The target was a CULT domain-containing protein from a Gammaproteobacteria bacterium. Its binding site combined a cluster of tryptophans with neighboring strands, loops carrying polar and charged residues, and a short stretch of helix.

Target sequence: MSTANIETVTDLEEFVELTPTRPRKLVVCLQCRHHLADADDALFVDGLHEFELTNPHGIVHKFRCFRDALGCAIEGRPTAADTWFPGHTWRLASCGNCRTHLGWFFESEKSFYGLLTIKTTVTSLDEYTGST

The starting design was a 63-residue minibinder: QYRSLFERGLMSVEALRRMSPEERRRELVRYLVEMRGMSEEEARRELDRQPSPFDAIQFALGP

The predicted pose of the binder on its target:
């Protein structure tokens, strides 16, 4: 390795080593394909990444948890009504592009997104960009 | 045969707020019945209890 300063050597050799192509998985909006979250931001809450919760009327909701979902917009007022996560309030989470409802943003000291599995899909970065 | 606003990706707070009050009520009742399992009567009653149109929207789309 060269003894040149970091600005000279790092720009070429380390940049090439630091940018190996690898499959990235993205969570995208099923309706409009907007990039919502990275699969690497998947979060385990109480030991689970995916929740299957039954509401009082027998409907099962399935969602996955993410520490971050920058493609989502958060809407509404914080409320604890009907929360399944004690100590969290929630607001609506929508697609930042097409605005469809995608799930909820649960807020506490450890906030997270719950994204509905029927409203989202996972794709590779290569497929998303058309670069294969 | 009918596809809900939820499945068609039309269910957004902004889209619901731009609807006439009658159209919004109709769509929220459909969502509550199809996606949350309420009866039509229960859905109408719960929506009527909400203090504002926004609260009705957030209620319908809640966990």

Every effect on binding described here, like every structure, was predicted by computation rather than measured. Target residues are marked as such, and all others belong to the binder.

At the start, P63 lay against target W84, W90 and W104, with Q58 and L61 making contacts nearby. In another patch, M11 formed a backbone-to-backbone hydrogen bond with target H101. Each candidate was built on the best design so far and compared with it.

## Candidate 1

The substitutions were F6->E/G9->A/E42->V/L61->V. F6 had rested on target L116, I118 and K119, and G9's backbone had hydrogen-bonded to target T100. E42 had grazed target H57, while L61 had packed against target L92 and H101.

Together they made predicted binding much weaker, and the starting design stayed. No reliable binding geometry emerged, though the loss of hydrophobic packing at positions 6 and 61 was a plausible cause.

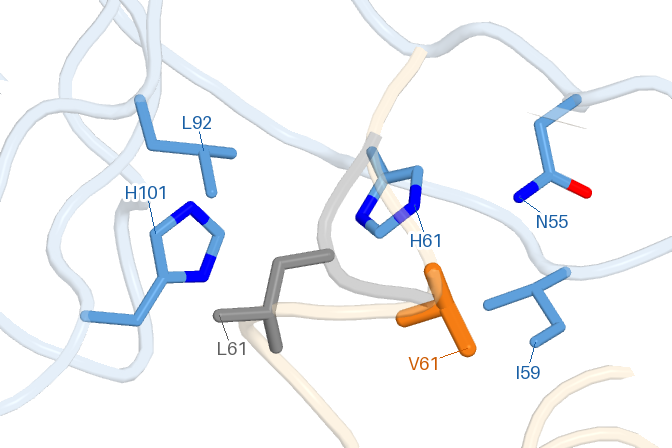
L61->V is shown with the old side chain in gray, the new one in orange, and target N55, I59, H61, L92 and H101 in blue. Each close-up shows one of several predicted models, with close polar atoms joined by dashes; the discussion ignores those that don't recur across predictions.

## Candidate 2

L61->R/P63->E placed two charges at the binder's C-terminal end, where leucine had met target L92 and H101 and proline had met the tryptophans.

The pair was flagged for a possible large loss of affinity and dropped. The model could not place the binder with confidence, perhaps because charged groups are costly to bury against such a nonpolar surface.

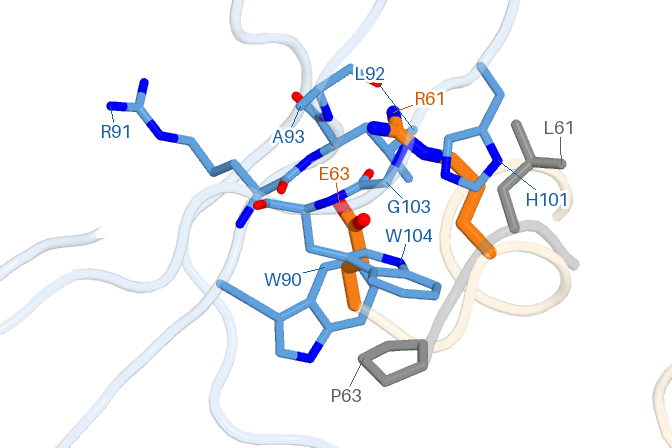
L61->R/P63->E is overlaid on the earlier pose, near target W90, L92, H101 and W104.

## Candidate 3

L10->A/S12->T altered the loop after helix 1. Both original residues had brushed target T100, and S12 had also skimmed target R99.

Given these substitutions, the model expected essentially unaltered binding, and they were not kept. A10 had no lasting contact, T12 leaned on target R99, and F6 came away from target I118. Small gains and losses may have canceled.

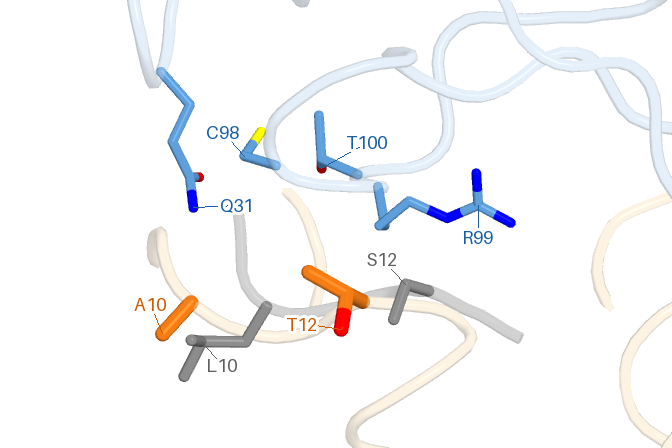
L10->A/S12->T is shown with target Q31, C98, R99 and T100.

## Candidate 4

This candidate carried R36->W/G37->W/Q58->S/P63->M. R36's backbone had hydrogen-bonded to target N55, and G37 had grazed target H57 and I59. Q58 had bonded to the backbone of target R77 and touched target G76, W90 and L92, while P63 had sat among the tryptophans.

According to the prediction, the set made the binder far worse at holding the target, so it was discarded. Without a dependable pose, crowding by the added tryptophans could not be distinguished from lost contacts at 58 and 63.

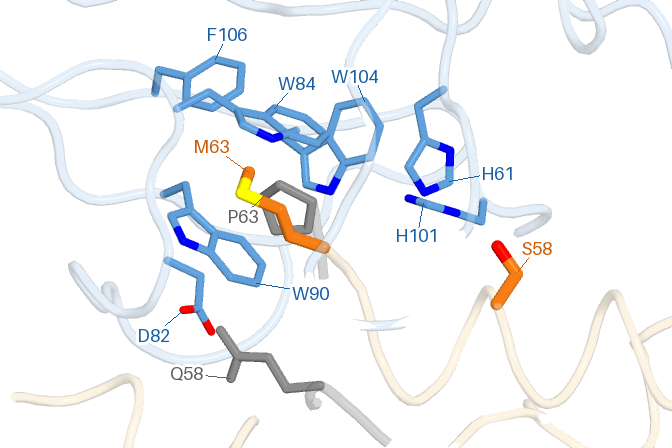
Q58->S/P63->M is shown with target W84, W90, W104 and F106.

## Candidate 5

R36->K exchanged one positive side chain for another in helix 3, where the backbone had hydrogen-bonded to target N55.

The substitution was evaluated for its effect on binding, and the computed call was favorable, making this the best design so far. K36 kept the same backbone bond, so the contacts did not explain the gain.

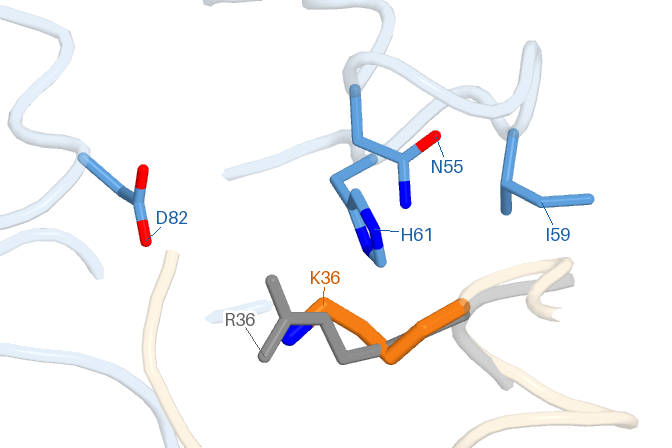
R36->K is shown with target N55, I59, H61 and D82.

## Candidate 6

L10->H/Q58->S changed a loop leucine that had no regular partner and the helix 5 glutamine that had reached target R77, W90 and L92.

With this pair, predicted binding weakened, and the candidate was set aside. H10 only brushed target Q31 and T100. S58 lost the hydrogen bond to target R77 and scarcely reached target W90 and L92, suggesting that serine was too short for the job.

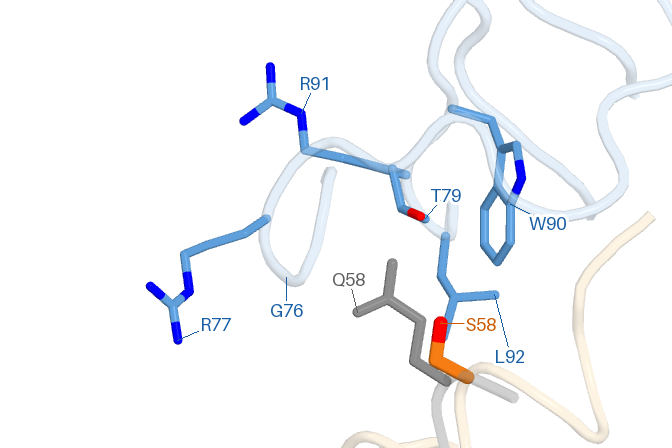
Q58->S is shown with target G76, R77, T79, W90 and L92.

## Candidate 7

Next came G9->N/L10->H/V13->Y/F54->E. G9's backbone had bonded to target T100, and L10 had lacked a steady partner. V13 in helix 2 had touched target E75, and F54 in helix 5 had touched target G76.

The combination made predicted binding stronger, and all four were carried forward. H10 lay against target C98 and T100, hydrogen-bonding to the latter, and Y13 spread across target E75, G76 and L92. N9 made only faint contacts and E54 no steady ones. Positions 10 and 13 were thus the likelier contributors, although neither was isolated here.

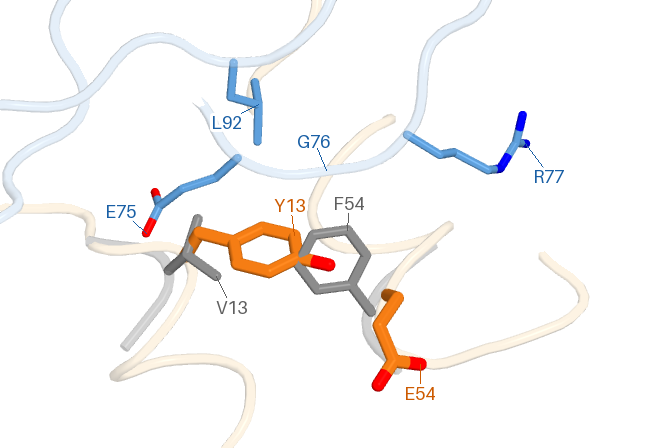
V13->Y/F54->E is shown with target E75, G76, R77 and L92.

## Candidate 8

S12->W/Q58->H introduced two rings. S12 had rested on target R99, while Q58 had bonded to the backbone of target R77 and lain against target W90 and L92.

The model flagged a possible steep drop in affinity, and neither substitution was kept. No convincing complex formed. Tryptophan may have crowded the loop, or histidine may have failed to reproduce glutamine's hydrogen-bond geometry.

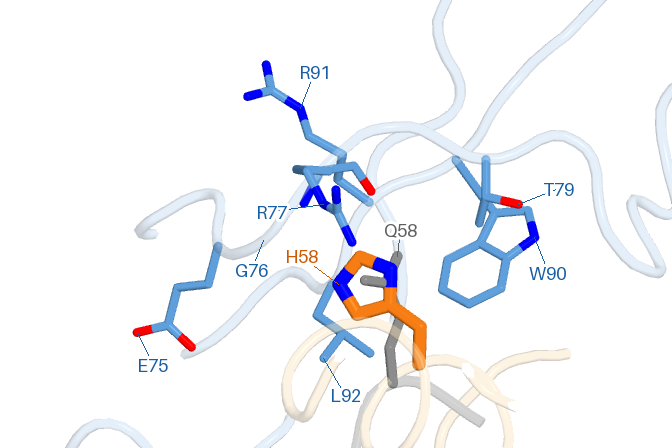
Q58->H is shown with target G76, R77, T79, W90 and L92.

## Candidate 9

M11->Q/E14->D/Y31->L/P63->R spanned much of the interface. M11 had paired backbones with target H101, which Y31 had grazed. E14 had sat near the like charge of target E75, and P63 against the tryptophans.

Given this set, the model expected greatly diminished binding, and the best design so far stood. The binder's placement was uncertain, but replacing a compact proline with a long, charged arginine was one plausible cause.

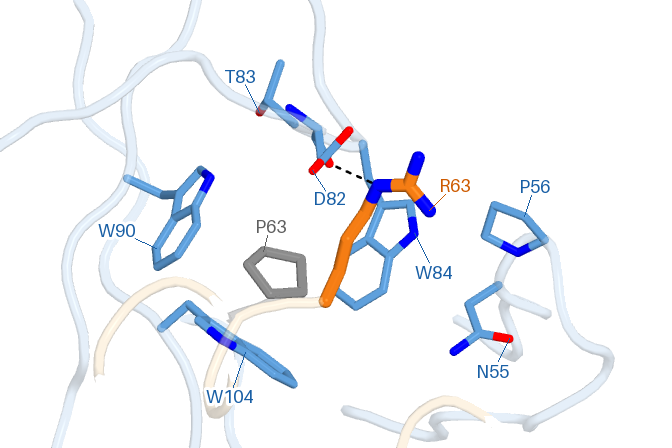
P63->R is shown with target N55, W84, W90 and W104.

## Candidate 10

G62->Q added a side chain in the C-terminal loop, where glycine had made only glancing contact with target W90, L92 and W104.

According to the prediction, it made the binder better at holding the target, and it was adopted. Q62 settled against target W90. Covering that ring apparently outweighed the loss of contacts between K36 and target H61, Q58 and target W90, and L61's backbone and target H101.

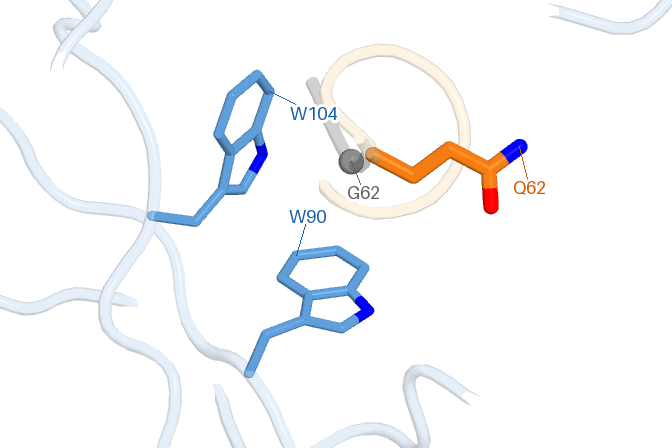
G62->Q is shown with target W90 and W104.

## Candidate 11

M11->I/K36->F changed two residues that had hydrogen-bonded through their backbones, M11 to target H101 and K36 to target N55.

When the pair was evaluated for binding, the predicted call was favorable, and both were retained. I11 kept its bond and added one from its backbone to target T100. F36 traded its bond for packing against target I59 and H61, natural partners for an aromatic ring.

Elsewhere, hydrogen bonds appeared from F6 to target Q31, N9 to target I118, and Y31 to target K119, while M38 and Q58 lost some packing. The gain may have reflected this wider adjustment and could not be assigned to either substitution alone.

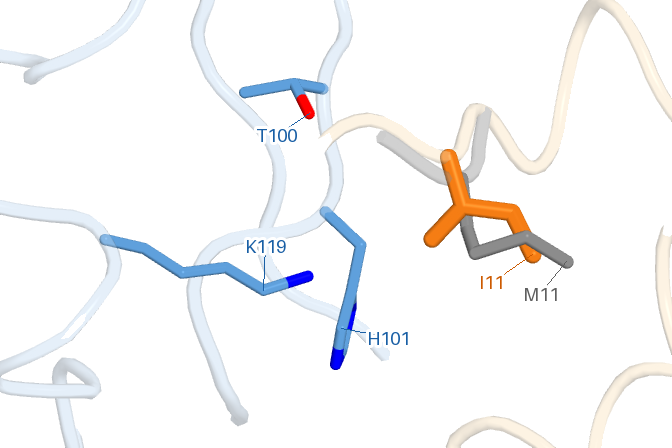
M11->I is shown with target T100, H101 and K119.

## Candidate 12

E14->K/L61->I reversed a charge and moved a side-chain branch. E14, though near target E75, had formed a salt bridge with target R99. L61 had touched target L92 and H101 and bonded through its backbone to target W104.

With these substitutions, modeled binding weakened sharply, and they were dropped. I61 preserved leucine's contacts, whereas K14 put a positive charge beside target R99, and F6, N9 and I11 each lost a hydrogen bond. Repulsion in place of the salt bridge seemed the likelier cause, though isoleucine's shape could have contributed.

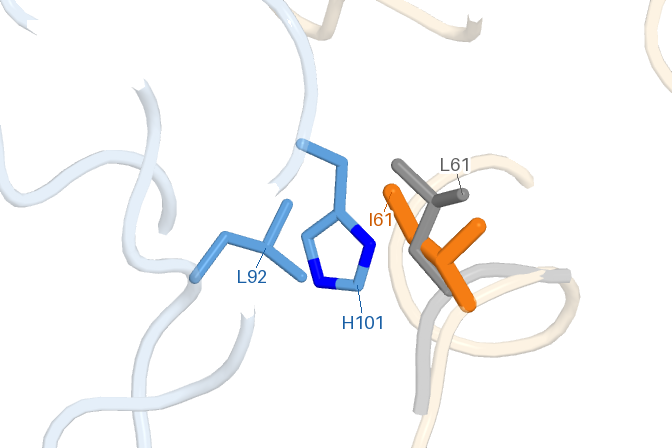
L61->I is shown with target L92 and H101.

## Candidate 13

H10->F put a nonpolar ring where histidine had both rested on and hydrogen-bonded to target T100.

It made predicted binding weaker, so histidine stayed. F10 touched target Q31, C98 and T100 but could not supply the hydrogen bond, and N9 lost its bond to target I118. Broader packing apparently did not repay those polar contacts.

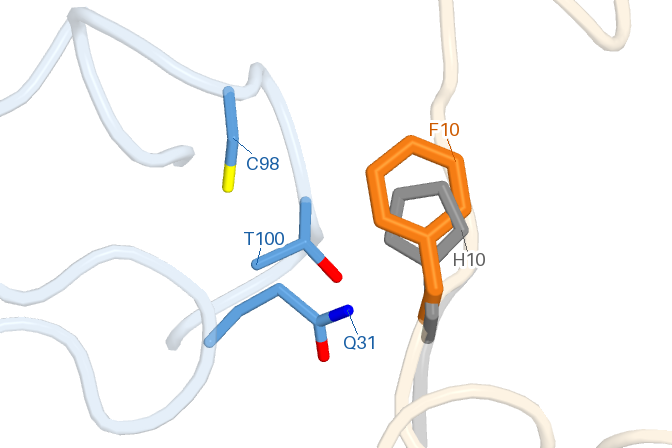
H10->F is shown with target Q31, C98 and T100.

## Candidate 14

The substitutions were L5->V/Y13->E/E46->R/Q62->R. L5 had leaned on target I118, Y13 had covered target E75, G76 and L92, and E46 had grazed target H57. Q62 had touched target W90 and bonded through its backbone to target H61.

The set drew a flag for a possible major loss of affinity and was discarded. No trustworthy pose was available, but glutamate at 13 would plausibly have sacrificed ring packing while repelling target E75.

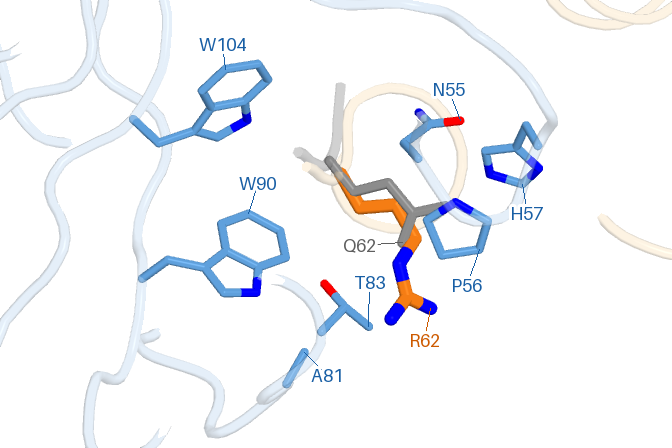
Q62->R is shown with target N55, H57, W90 and W104.

## Candidate 15

This candidate combined I11->F/E46->R/Q58->R/Q62->G. I11's backbone had bonded to target T100 and H101, and E46 had skimmed target H57. Q58 had bonded to target R77 and T79 and, like Q62, had rested on target W90.

Given all four, the model expected much diminished binding, and none was kept. F11 lost both backbone bonds, and G62 made only light contacts. R58 still bonded to the backbone of target R77 but brought a like charge close to it. These costs probably outweighed a new hydrogen bond from R46 to target H57 and a salt bridge from E54 to target R77.

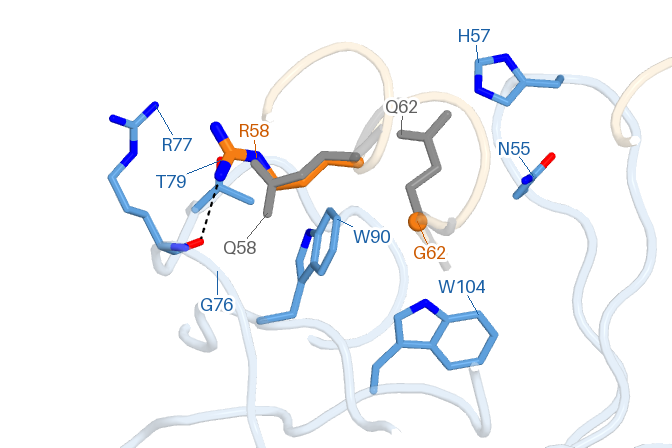
Q58->R/Q62->G is shown with target R77, T79, W90 and W104.

## Candidate 16

Y31->F removed just the hydroxyl from a helix 3 tyrosine that had hydrogen-bonded to target K119.

According to the prediction, this left the binder far worse at holding the target, and tyrosine remained. F31 had no stable contact, and the binder shifted. M35 and F36 moved against target H101, while F6 and N9 lost their hydrogen bonds. The hydroxyl therefore seemed to help position the whole binder.

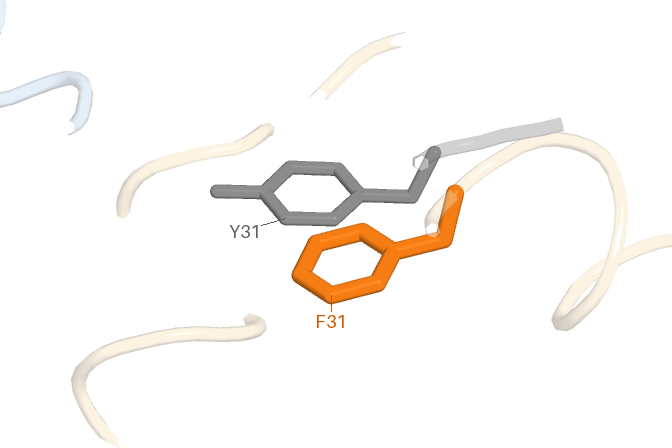
Y31->F is shown with the old binder overlaid on the new pose and no target residue near enough to draw.

## Candidate 17

F6->I/Y13->W/E54->S/L61->A altered three helices. F6 had engaged target Q31, and Y13 had covered target E75, G76 and L92. E54 had brushed target G76 and R77, and L61 had contacted target L92, H101 and W104.

The set was evaluated for binding, and the computed call was strongly unfavorable, so it was not adopted. The model found no reliable arrangement. Alanine may have left a gap at 61, but the other substitutions could also have mattered.

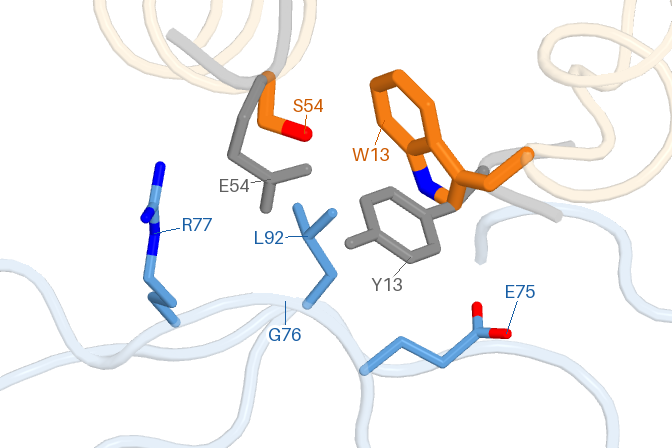
Y13->W/E54->S is overlaid on the earlier pose, near target E75, G76, R77 and L92.

## The design and its lessons

Candidate 11 was the best overall, with predicted binding far better than the starting design's. Relative to the start, it carried G9->N/L10->H/M11->I/V13->Y/R36->F/F54->E/G62->Q.

Final sequence: QYRSLFERNHISYEALRRMSPEERRRELVRYLVEMFGMSEEEARRELDRQPSPEDAIQFALQP

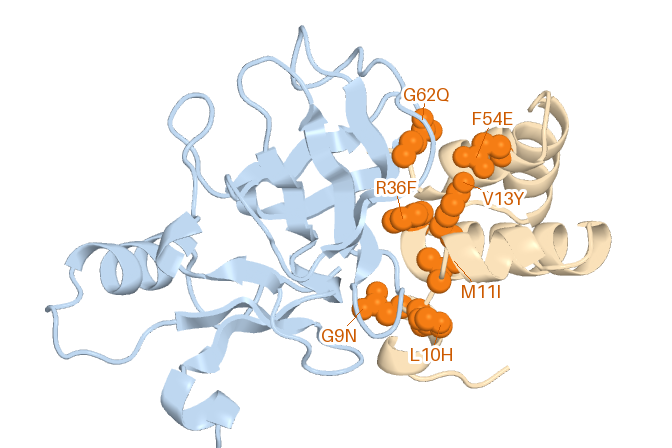
The final complex is shown with the target in pale blue, the binder in pale orange, and side chains that differ from the start as orange spheres.

The predictions favored a C-terminal end fitted to the target's aromatic cluster. That meant a compact proline at 63 against target W84, W90, W104 and F106, glutamine at 62 on target W90, and leucine at 61 on target L92 and H101. At 58, a long, neutral glutamine bonded to target R77 and T79. Every candidate that altered 58, 61 or 63 fared worse, although none of these positions was changed alone.

Elsewhere, single substitutions supported two hydrogen-bonding rings, histidine at 10 for target T100 and especially tyrosine at 31 for target K119. Grouped substitutions pointed less directly to tyrosine at 13 and phenylalanine at 36 for packing, isoleucine at 11 with its backbone bonds intact, and a negative charge at 14 facing target R99.

The predictions argued against adding charges at the tryptophan cluster, placing positive side chains beside target R77 or R99, shortening 58 or 61, and trading a hydrogen-bonding ring at 10 or 31 for a purely nonpolar one.